Client: The target is phosphoribosyl-AMP cyclohydrolase from Verminephrobacter eiseniae: MDWLDDVKWDAQGLVPVIAQEQGTGDVLMLAWMNREALRQTAALGRAVYFSRSRGKLWFKGEDSGHAQTVHEIRLDCDRDVLLLRVTQQGHQPGIACHTGRHSCFFSRLGDGAWQAVDAVLKDPRAIYG

The starting antibody Fv, numbered sequentially along each chain, is: VH: QVQLQESGPGLVKPSETLSLTCTVSGFTDSFRFFHWVRQAPGKGLEWLGVIDESGSTEYNTPFTSRLTISVDTSKNQFSLKLSSVTAADTAVYYCARQSFPPIDHWGQGTLVTVSS VL: EIVLTQSPDFQSVTPKEKVTITCRASQSIGRFLHWYQQKPDQSPKLLIKHVNELVSGIPSRFSGSGSGTDFTLTINSLEAEDAATYYCQQQGSYTLTFGQGTKLEIK

In silico complex, binder last:
């Protein structure tokens, strides 16, 4: 209980979470956790997020097999952002994004527009059905 | 250095409650998960359940009606109570710690015999 | 419940030989599979986590592989001190389970 209370949960009881690939340092995605999601992530060593759109826990990859092994959880200096060090399961290289890309941060600002600059590694219909 | 030590009676009569305590020695400020695992003579390892320092628990399904795991953070102790025991509950009982999965530290284990 | 089935149950082995132990899960557990060693009259000891991550202090002759449902522990060039029972363990669900164990003895 004490360590969960050290997190500055926002007004909706949530904290933003960065998932970073172990070894490469690649930022894979940003998601959210409530208190139970963080507890379960620590207990299971797998990423459990809170889906704001569905209002419930999201066990990353439990249906697709693209789960995230958690090696480390860090809290930022203001205690209002978490960092997960993860290994992305399901494909090599890892596919963390629902678009079939390695990272959800695939759009680069250039020439006044957002341009997709990262490859689709696997058709998302083959991953998610 | 963190160490775990099981304590409690080595003999329990059928239908009574098996009660064990695990004392964690060696100071730590870190969050930890604490497990109970048992091993019947000549058999493999069987996970019983887990508790965190806040008192939140998860139990192995066959034991949900008989098992209580509790924690006393002021004494660095966590405990096991298993009610209505039979000879099938005779085993070496281990307490164990997990920082991140998997379990990384184990106690020495204590044999509990259920016999008339 | 996820059942882990190890093979073989028992193996008599000669020092310096390569030994392979398998673990099969009843359903996919991704890479949430770990290996423990238990020597006679001792507590289990963690060897490998998450399929292939060797724990600090464990000799490099130990290695692991697999994903999903099929996993392997390999000991390259067995040492006499490796005589023990080996367990696979999963934590990909709310309930942890162990395989039934594989006992290695030295010839």
């Amino acid at each position: 209980m004490d360590w969960l209370d050290d997190v500055k949960w926002d007004a909706q009881g949530l904290v933003p979470v960065i998932a970073q690939e172990q070894g490469t340092g690649d930022v894979l995605m940003l998601a959210w956790m409530n208190r139970e999601a963080l507890r379960q992530t620590a207990a299971l060593g797998r990423a459990v997020y809170f889906s704001r759109s569905r209002g419930k826990l999201w066990f990353k990859g439990e249906d697709s097999g693209h789960a995230q092994t958690v090696h480390e959880i860090r809290l930022d200096c203001d205690r209002d952002v978490l960092l997960l060090r993860v290994t992305q399961q399901g494909h090599q290289p890892g596919i963390a994004c629902h678009t079939g890309r390695h990272s959800c941060f695939f759009s680069r600002l250039g020439d006044g527009a957002w341009q997709a600059v990262d490859a689709v590694l696997k058709d998302p219909r083959a991953i998610y059905g | 250095q963190v160490q775990l030590q099981e304590s409690g009676p080595g003999l329990v009569k059928p239908s009574e409650t098996l009660s064990l305590t695990c004392t964690v020695s060696g100071f730590t400020d870190s969050f930890r998960f604490f497990h109970w695992v048992r091993q019947a003579p000549g058999k493999g390892l069987e996970w019983l359940g887990v508790i965190d320092e806040s008192g939140s628990t998860e139990y192995n399904t066959p034991f949900t009606s008989r098992l209580t795991i509790s924690v006393d953070t002021s004494k660095n102790q966590f405990s096991l109570k298993l009610s209505s025991v039979t000879a099938a509950d005779t085993a070496v009982y281990y307490c164990a710690r997990q920082s991140f999965p998997p379990i990384d530290h184990w106690g020495q284990g204590t044999l509990v015999t259920v016999s008339s | 419940e996820i059942v882990l089935t190890q093979s073989p149950d028992f193996q008599s082995v000669t020092p310096k030989e390569k030994v392979t132990i398998t673990c099969r899960a009843s359903q996919s557990i991704g890479r949430f599979l770990h290996w423990y060693q238990q020597k006679p009259d001792q507590s289990p000891k963690l060897l490998i986590k998450h399929v292939n991550e060797l724990v600090s202090g464990i000799p490099s002759r130990f290695s692991g592989s697999g994903s999903g449902t099929d996993f392997t522990l390999t000991i390259n060039s067995l040492e006499a001190e490796d005589a023990a029972t080996y367990y696979c363990q999963q934590q990909g669900s709310y309930t942890l389970t162990f395989g039934q164990g594989t006992k290695l003895e030295i010839k």

Consultant: All structures and effects on binding here are model predictions, untested by any assay.

Client: What does VL Y94F do?

Consultant: Tyr94, in CDR-L3, rests against target Gln40. The variant scores level with the start, which stays. Phe keeps that contact and adds target Leu44, so the hydroxyl seems dispensable.

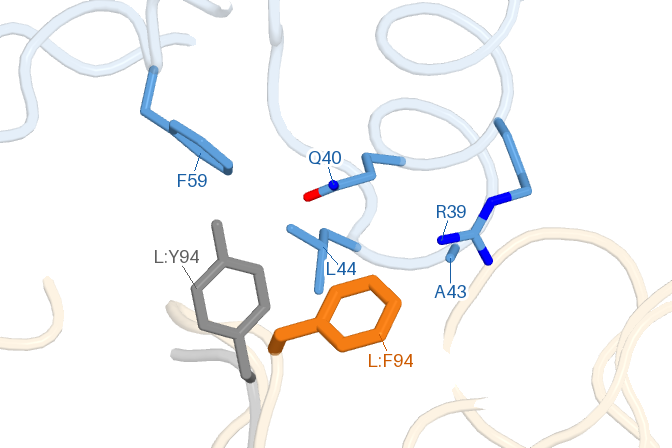
VL Y94F, old side chain gray and new orange, with target Arg39, Gln40, Ala43 and Leu44 in blue. Each close-up shows one of several predicted models, with close polar atoms joined by dashes; a bond that most other predictions lack is treated as absent in the text.

Client: And VH F31L/VL Y94F?

Consultant: This also replaces Phe31 of CDR-H1, which lies on target Trp3. The ranking hardly moves. VH Leu31 meets target Trp3 and Ala42, while VL Phe94 lines the helix from target Arg39 to Leu44. These hydrophobic substitutes appear adequate, but neither is kept.

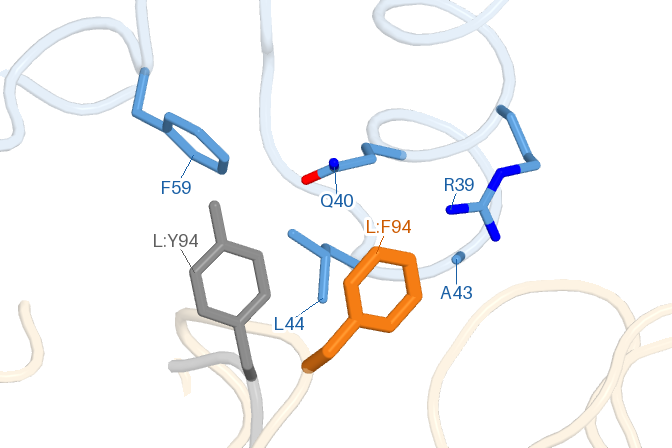
VL Y94F beside target Arg39, Gln40, Ala43 and Leu44.

Client: What about VH S54G/VL G92S?

Consultant: Ser54 in CDR-H2 grazes target Met1, and the backbone of Gly92 in CDR-L3 hydrogen-bonds to target Arg46. The pair ranks better and becomes the incumbent. VH Gly54 brushes target Asp2, and VL Ser92 keeps the backbone bond. The contacts don't explain the gain, and neither mutation can be credited alone.

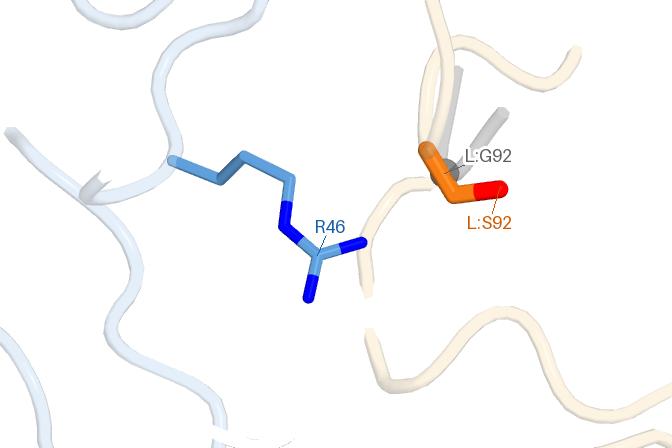
VL G92S beside target Arg46.

Client: How does VH F31L/VL Y94F fare on this background?

Consultant: VH Phe31 still touches target Trp3, while VL Tyr94 now hydrogen-bonds to target Arg39 and contacts Gln40 and Ala43. The variant ties with the incumbent and is set aside. Leu adds target Ala42, and Phe trades the hydrogen bond for target Leu44, possibly an even exchange.

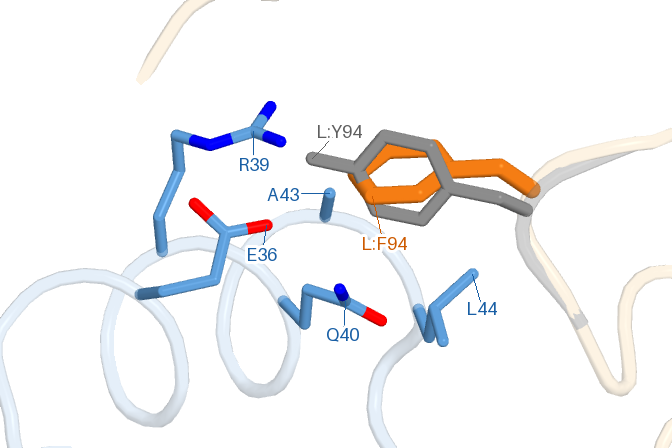
VL Y94F with target Glu36, Arg39, Gln40, Ala43 and Leu44.

Client: And VH F33Q/P101Y?

Consultant: Phe33 in CDR-H1 covers target Ala42 and Ala43, and Pro101 in CDR-H3 fits the same helix end, from Ala42 to Gly45. This scores far below the incumbent, and no reliable binding arrangement emerges. Gln may be too polar for the alanines, or Tyr too bulky, but their effects can't be separated.

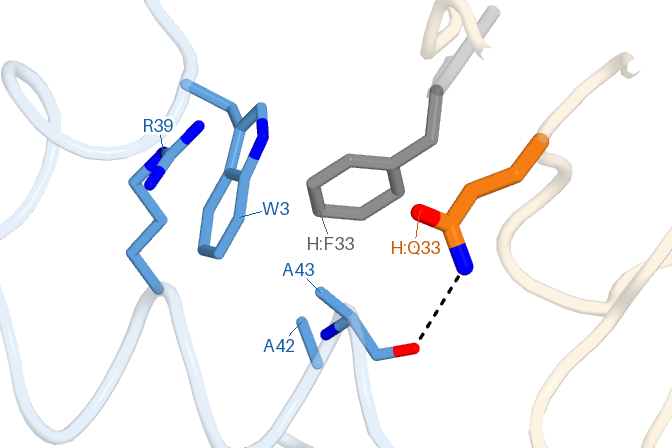
VH F33Q with target Trp3, Arg39, Ala42 and Ala43.

Client: What does VH S99R change?

Consultant: Ser99 in CDR-H3 has no consistent target partner. The ranking is essentially unchanged, so Ser stays. Arg only skims target Ala42, and its charge apparently finds nothing to pair with.

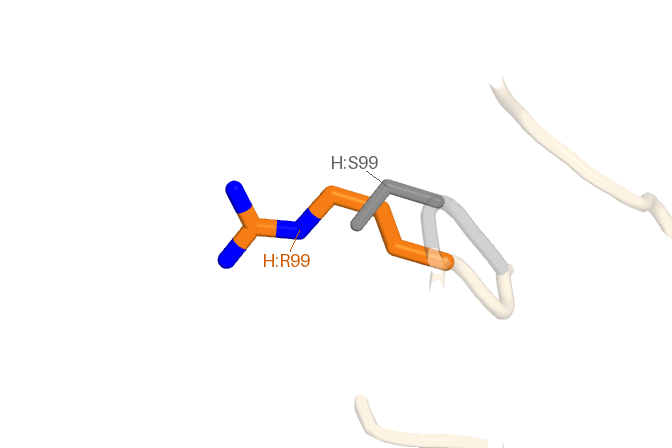
VH S99R, with no target residue near enough to draw.

Client: And VL G30R?

Consultant: Gly30 in CDR-L1 lightly touches target Gln89. The variant underperforms in silico. Arg hydrogen-bonds to the backbone of target Gly61 and Glu62 and lies against Glu62 and Gly65. However, VL Arg31 loses its bond to target Gln89, and VL Phe32 leaves target Thr69 and Gln89. The long side chain may make its contacts at its neighbours' expense.

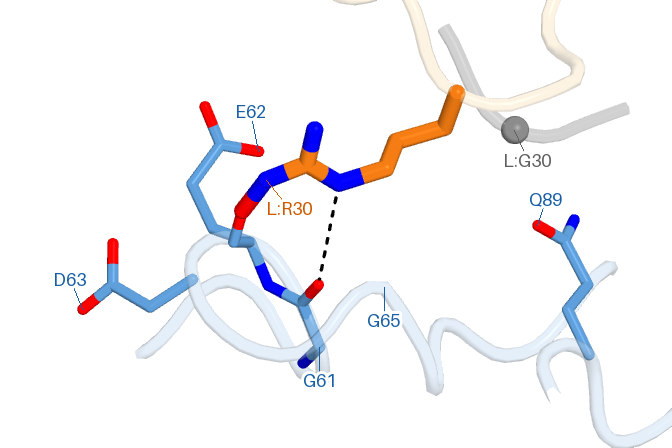
VL G30R with target Gly61, Glu62, Gly65 and Gln89.

Client: What about VL S92Q?

Consultant: Ser92 bonds to target Arg46 through its backbone. The variant scores about the same, and Ser is retained. Gln preserves that bond, as expected for a main-chain interaction, though some contacts with the target helix slip elsewhere.

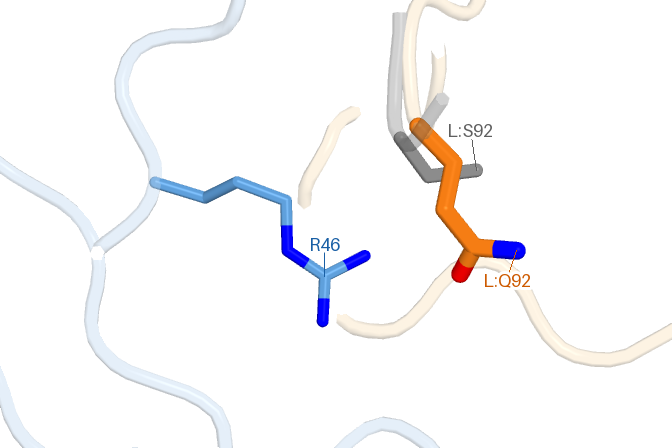
VL S92Q beside target Arg46.

Client: And VH P101V?

Consultant: Pro101 sits against target Ala42 through Gly45. The variant probably ranks worse. Val makes no lasting contact, VH Phe33 loses target Ala42, and VL Gln91 loses its bond to the backbone of target Ala43. Proline's rigid ring may shape the loop to fit the helix end.

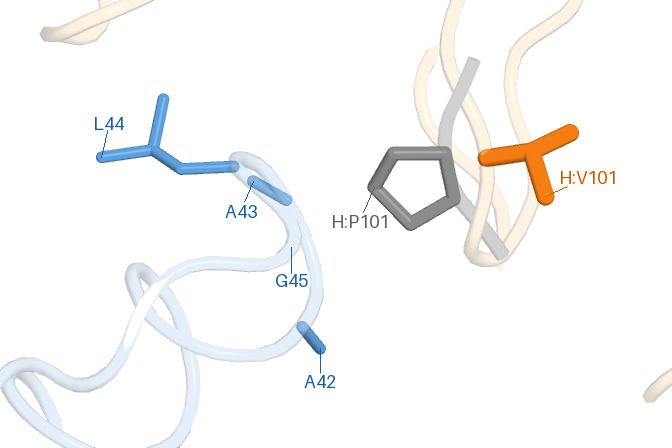
VH P101V with target Ala42, Ala43, Leu44 and Gly45.

Client: How does VL G30N do?

Consultant: Gly30 offers only its glancing contact with target Gln89. The modelled interface improves, making this the incumbent. Asn settles against target Ala67, although VL Arg31 and Phe32 give up interactions with target Gln89. Unlike Arg, it leaves VL Phe32 on target Thr69, so a shorter side chain may fill this space with less disturbance.

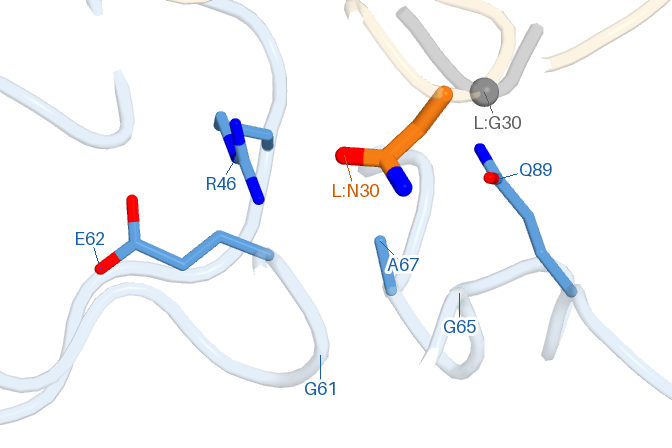
VL G30N with target Arg46, Gly61, Glu62, Ala67 and Gln89.

Client: And VL S93Q?

Consultant: Ser93 in CDR-L3 just reaches target Leu44. The result is a tie, so Ser remains. Gln is equally peripheral. Hydrogen bonds appear elsewhere, including VL Asn30 to target Arg46, while VL Tyr94 loses target Arg39, perhaps cancelling the benefit.

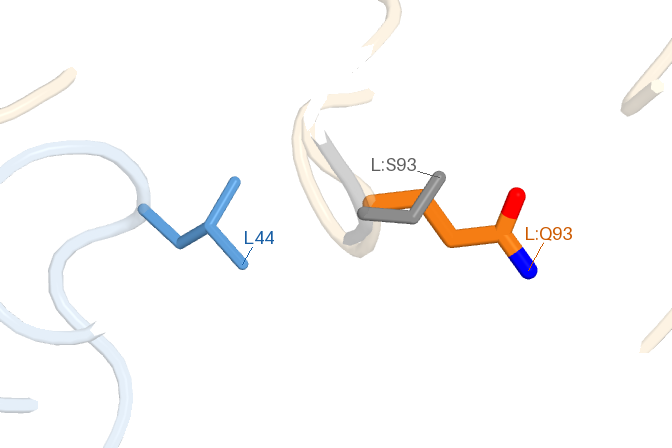
VL S93Q beside target Leu44.

Client: What about VH Q98S/VL R31G?

Consultant: Gln98 in CDR-H3 hydrogen-bonds to the backbone of target Ala43, and Arg31 in CDR-L1 leans on target Gln89. The pair ranks alongside the incumbent and isn't adopted. VH Ser98 loses contact, but VL Gly31 bonds to target Gln89 through its backbone, and VH Phe100 gains target Ala42. Such gains may offset the loss.

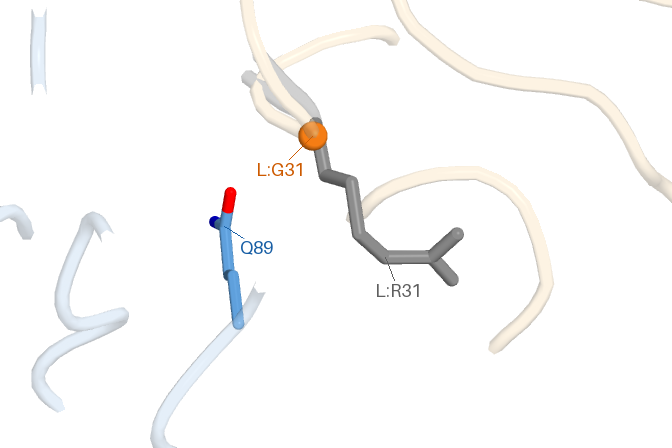
VL R31G beside target Gln89.

Client: And VH F33W/F100M?

Consultant: Phe33 covers target Ala42 and Ala43, while Phe100 in CDR-H3 contacts target Gly45, Val70, His71 and Ile73. This variant outperforms the incumbent in silico and replaces it. Trp presents a broader ring to the same alanines, and Met concentrates on target Val70. VL Asn30 gains a hydrogen bond to target Arg46, and VL Arg31 one to target Gln89, suggesting that the whole Fv seats better. This comparison alone can't divide the credit.

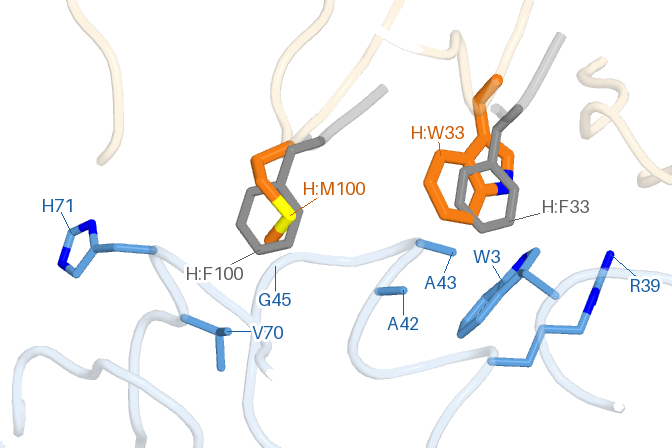
VH F33W/F100M with target Trp3, Ala42, Ala43, Val70 and His71.

Client: What does VH M100L do?

Consultant: Met100 rests on Val70, in a target strand. The variant scores below the incumbent. Leu touches target Ala42 and His71 as well as Val70, yet VL Asn30 loses target Arg46 and Ala67, and VL Arg31 its bond to target Gln89. A branched side chain may shift the Fv where flexible Met adapts.

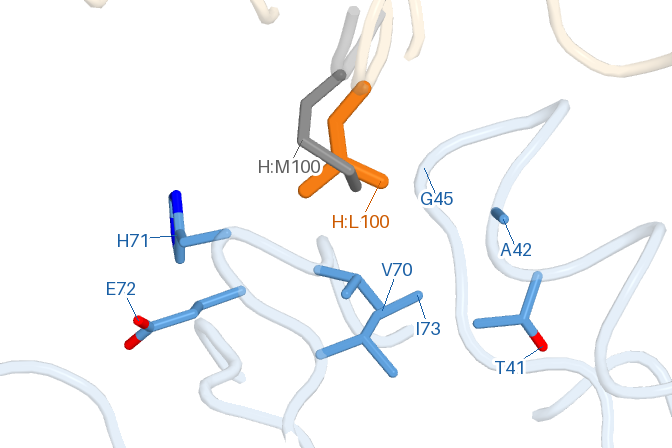
VH M100L with target Ala42, Val70 and His71.

Client: And VL F32Y?

Consultant: Phe32 in CDR-L1 nestles among target Arg46, Ala67 and Thr69. The modelled interface deteriorates sharply. Of those partners Tyr keeps only Arg46, while VL Asn30 loses target Arg46 and Ala67, and VH Met100 leaves target Val70. The site likely lacks room for the added hydroxyl.

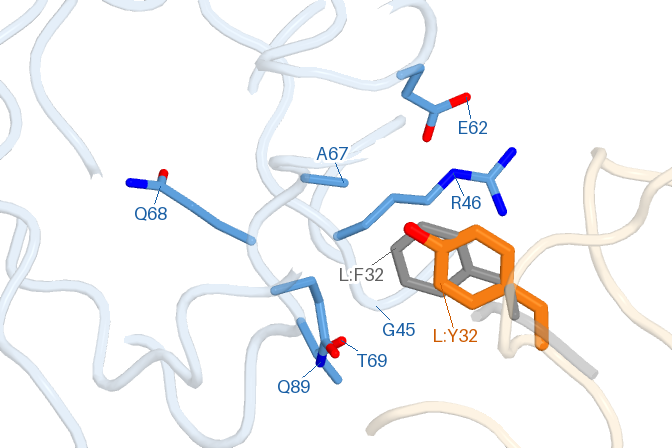
VL F32Y with target Arg46, Ala67 and Thr69.

Client: What about VH M100F?

Consultant: This returns Met100, on target Val70, to Phe while keeping VH Trp33. It ranks worse. Phe spreads over target Val70, His71 and Ile73, but VL Phe32 loses target Thr69, and VL hydrogen bonds to target Gln89 and Arg39 disappear. So Met itself contributes on this background, plausibly through its flexibility.

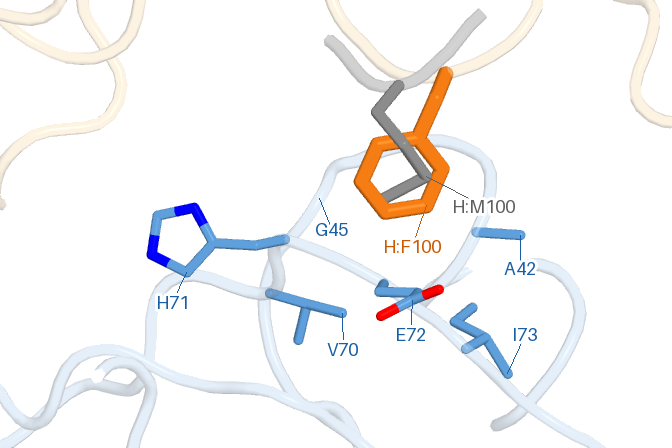
VH M100F with target Val70, His71 and Ile73.

Client: And VH M100F/VL Y94F?

Consultant: VH Met100 touches target Val70, and VL Tyr94 hydrogen-bonds to target Arg39 while lining that helix. The pair underperforms in silico. VH Phe100 moves to target His71, Glu72 and Ile73. VL Phe94 keeps its packing without the bond, and VH Asp52 loses its salt bridge to target Arg39. Since VH M100F alone also ranks worse, the missing hydroxyl need not be responsible.

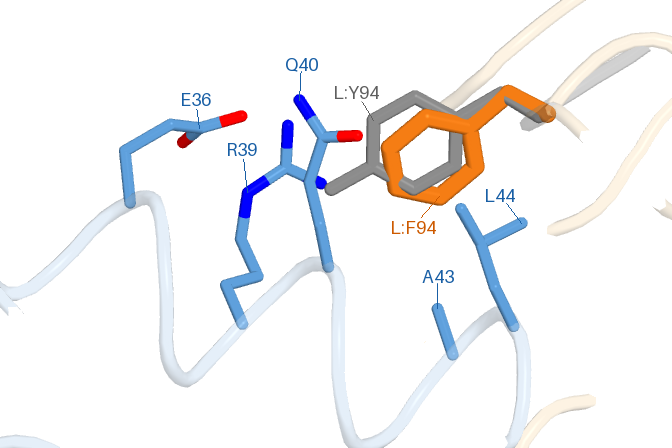
VL Y94F with target Arg39, Gln40 and Ala43.

Client: How does VH S56A/VL F32T fare?

Consultant: Ser56 in CDR-H2 grazes target Arg39, and VL Phe32 sits among target Arg46, Ala67 and Thr69. The variant ranks far worse, with no dependable placement on the target. Losing the aromatic ring is the likelier cause, given that position's sensitivity to Tyr, though neither mutation is isolated.

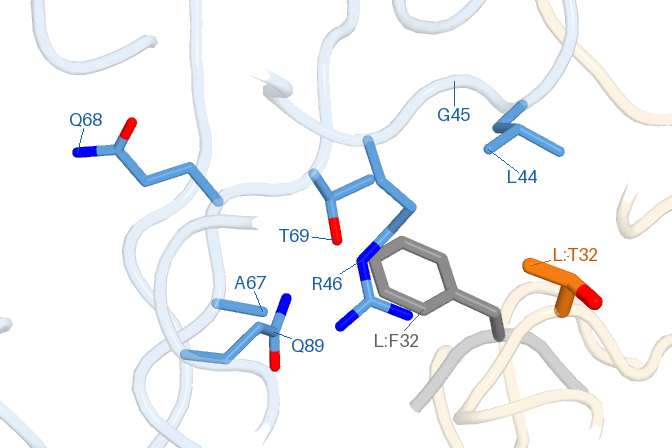
VL F32T with target Arg46, Ala67 and Thr69.

Client: Which design is best overall?

Consultant: The one carrying VH F33W/S54G/F100M and VL G30N/G92S. It scores far above the start, with moderate confidence in its predicted interface: VH: QVQLQESGPGLVKPSETLSLTCTVSGFTDSFRWFHWVRQAPGKGLEWLGVIDEGGSTEYNTPFTSRLTISVDTSKNQFSLKLSSVTAADTAVYYCARQSMPPIDHWGQGTLVTVSS VL: EIVLTQSPDFQSVTPKEKVTITCRASQSINRFLHWYQQKPDQSPKLLIKHVNELVSGIPSRFSGSGSGTDFTLTINSLEAEDAATYYCQQQSSYTLTFGQGTKLEIK

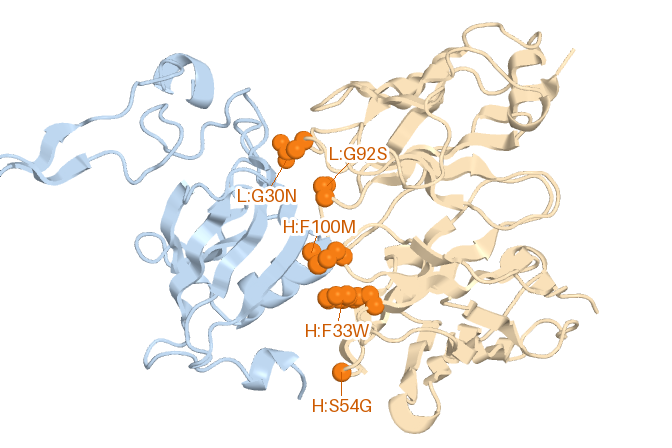
The final complex, target pale blue and binder pale orange, with side chains that differ from the start as orange spheres.

Client: What does this target want from a binder?

Consultant: The predictions favor hydrophobic cover over target Ala42 to Gly45, from an aromatic at VH 33 and probably proline at VH 101, with VH Gln98 and VL Gln91 bonding to the backbone of target Ala43. Around target Arg46, Ala67 and Thr69, they favor Phe at VL 32 beside a compact, polar Asn at VL 30. On target Val70, flexible Met at VH 100 is preferred to Leu or Phe. Target Arg39 pairs with VH Asp52 and lies against VL 94, where either Tyr or Phe seems acceptable.

The predictions argue against altering VL Phe32, placing Arg at VL 30, or combining a polar VH 33 with a bulky VH 101. Extra contacts at one residue are a poor guide when established ones are lost elsewhere.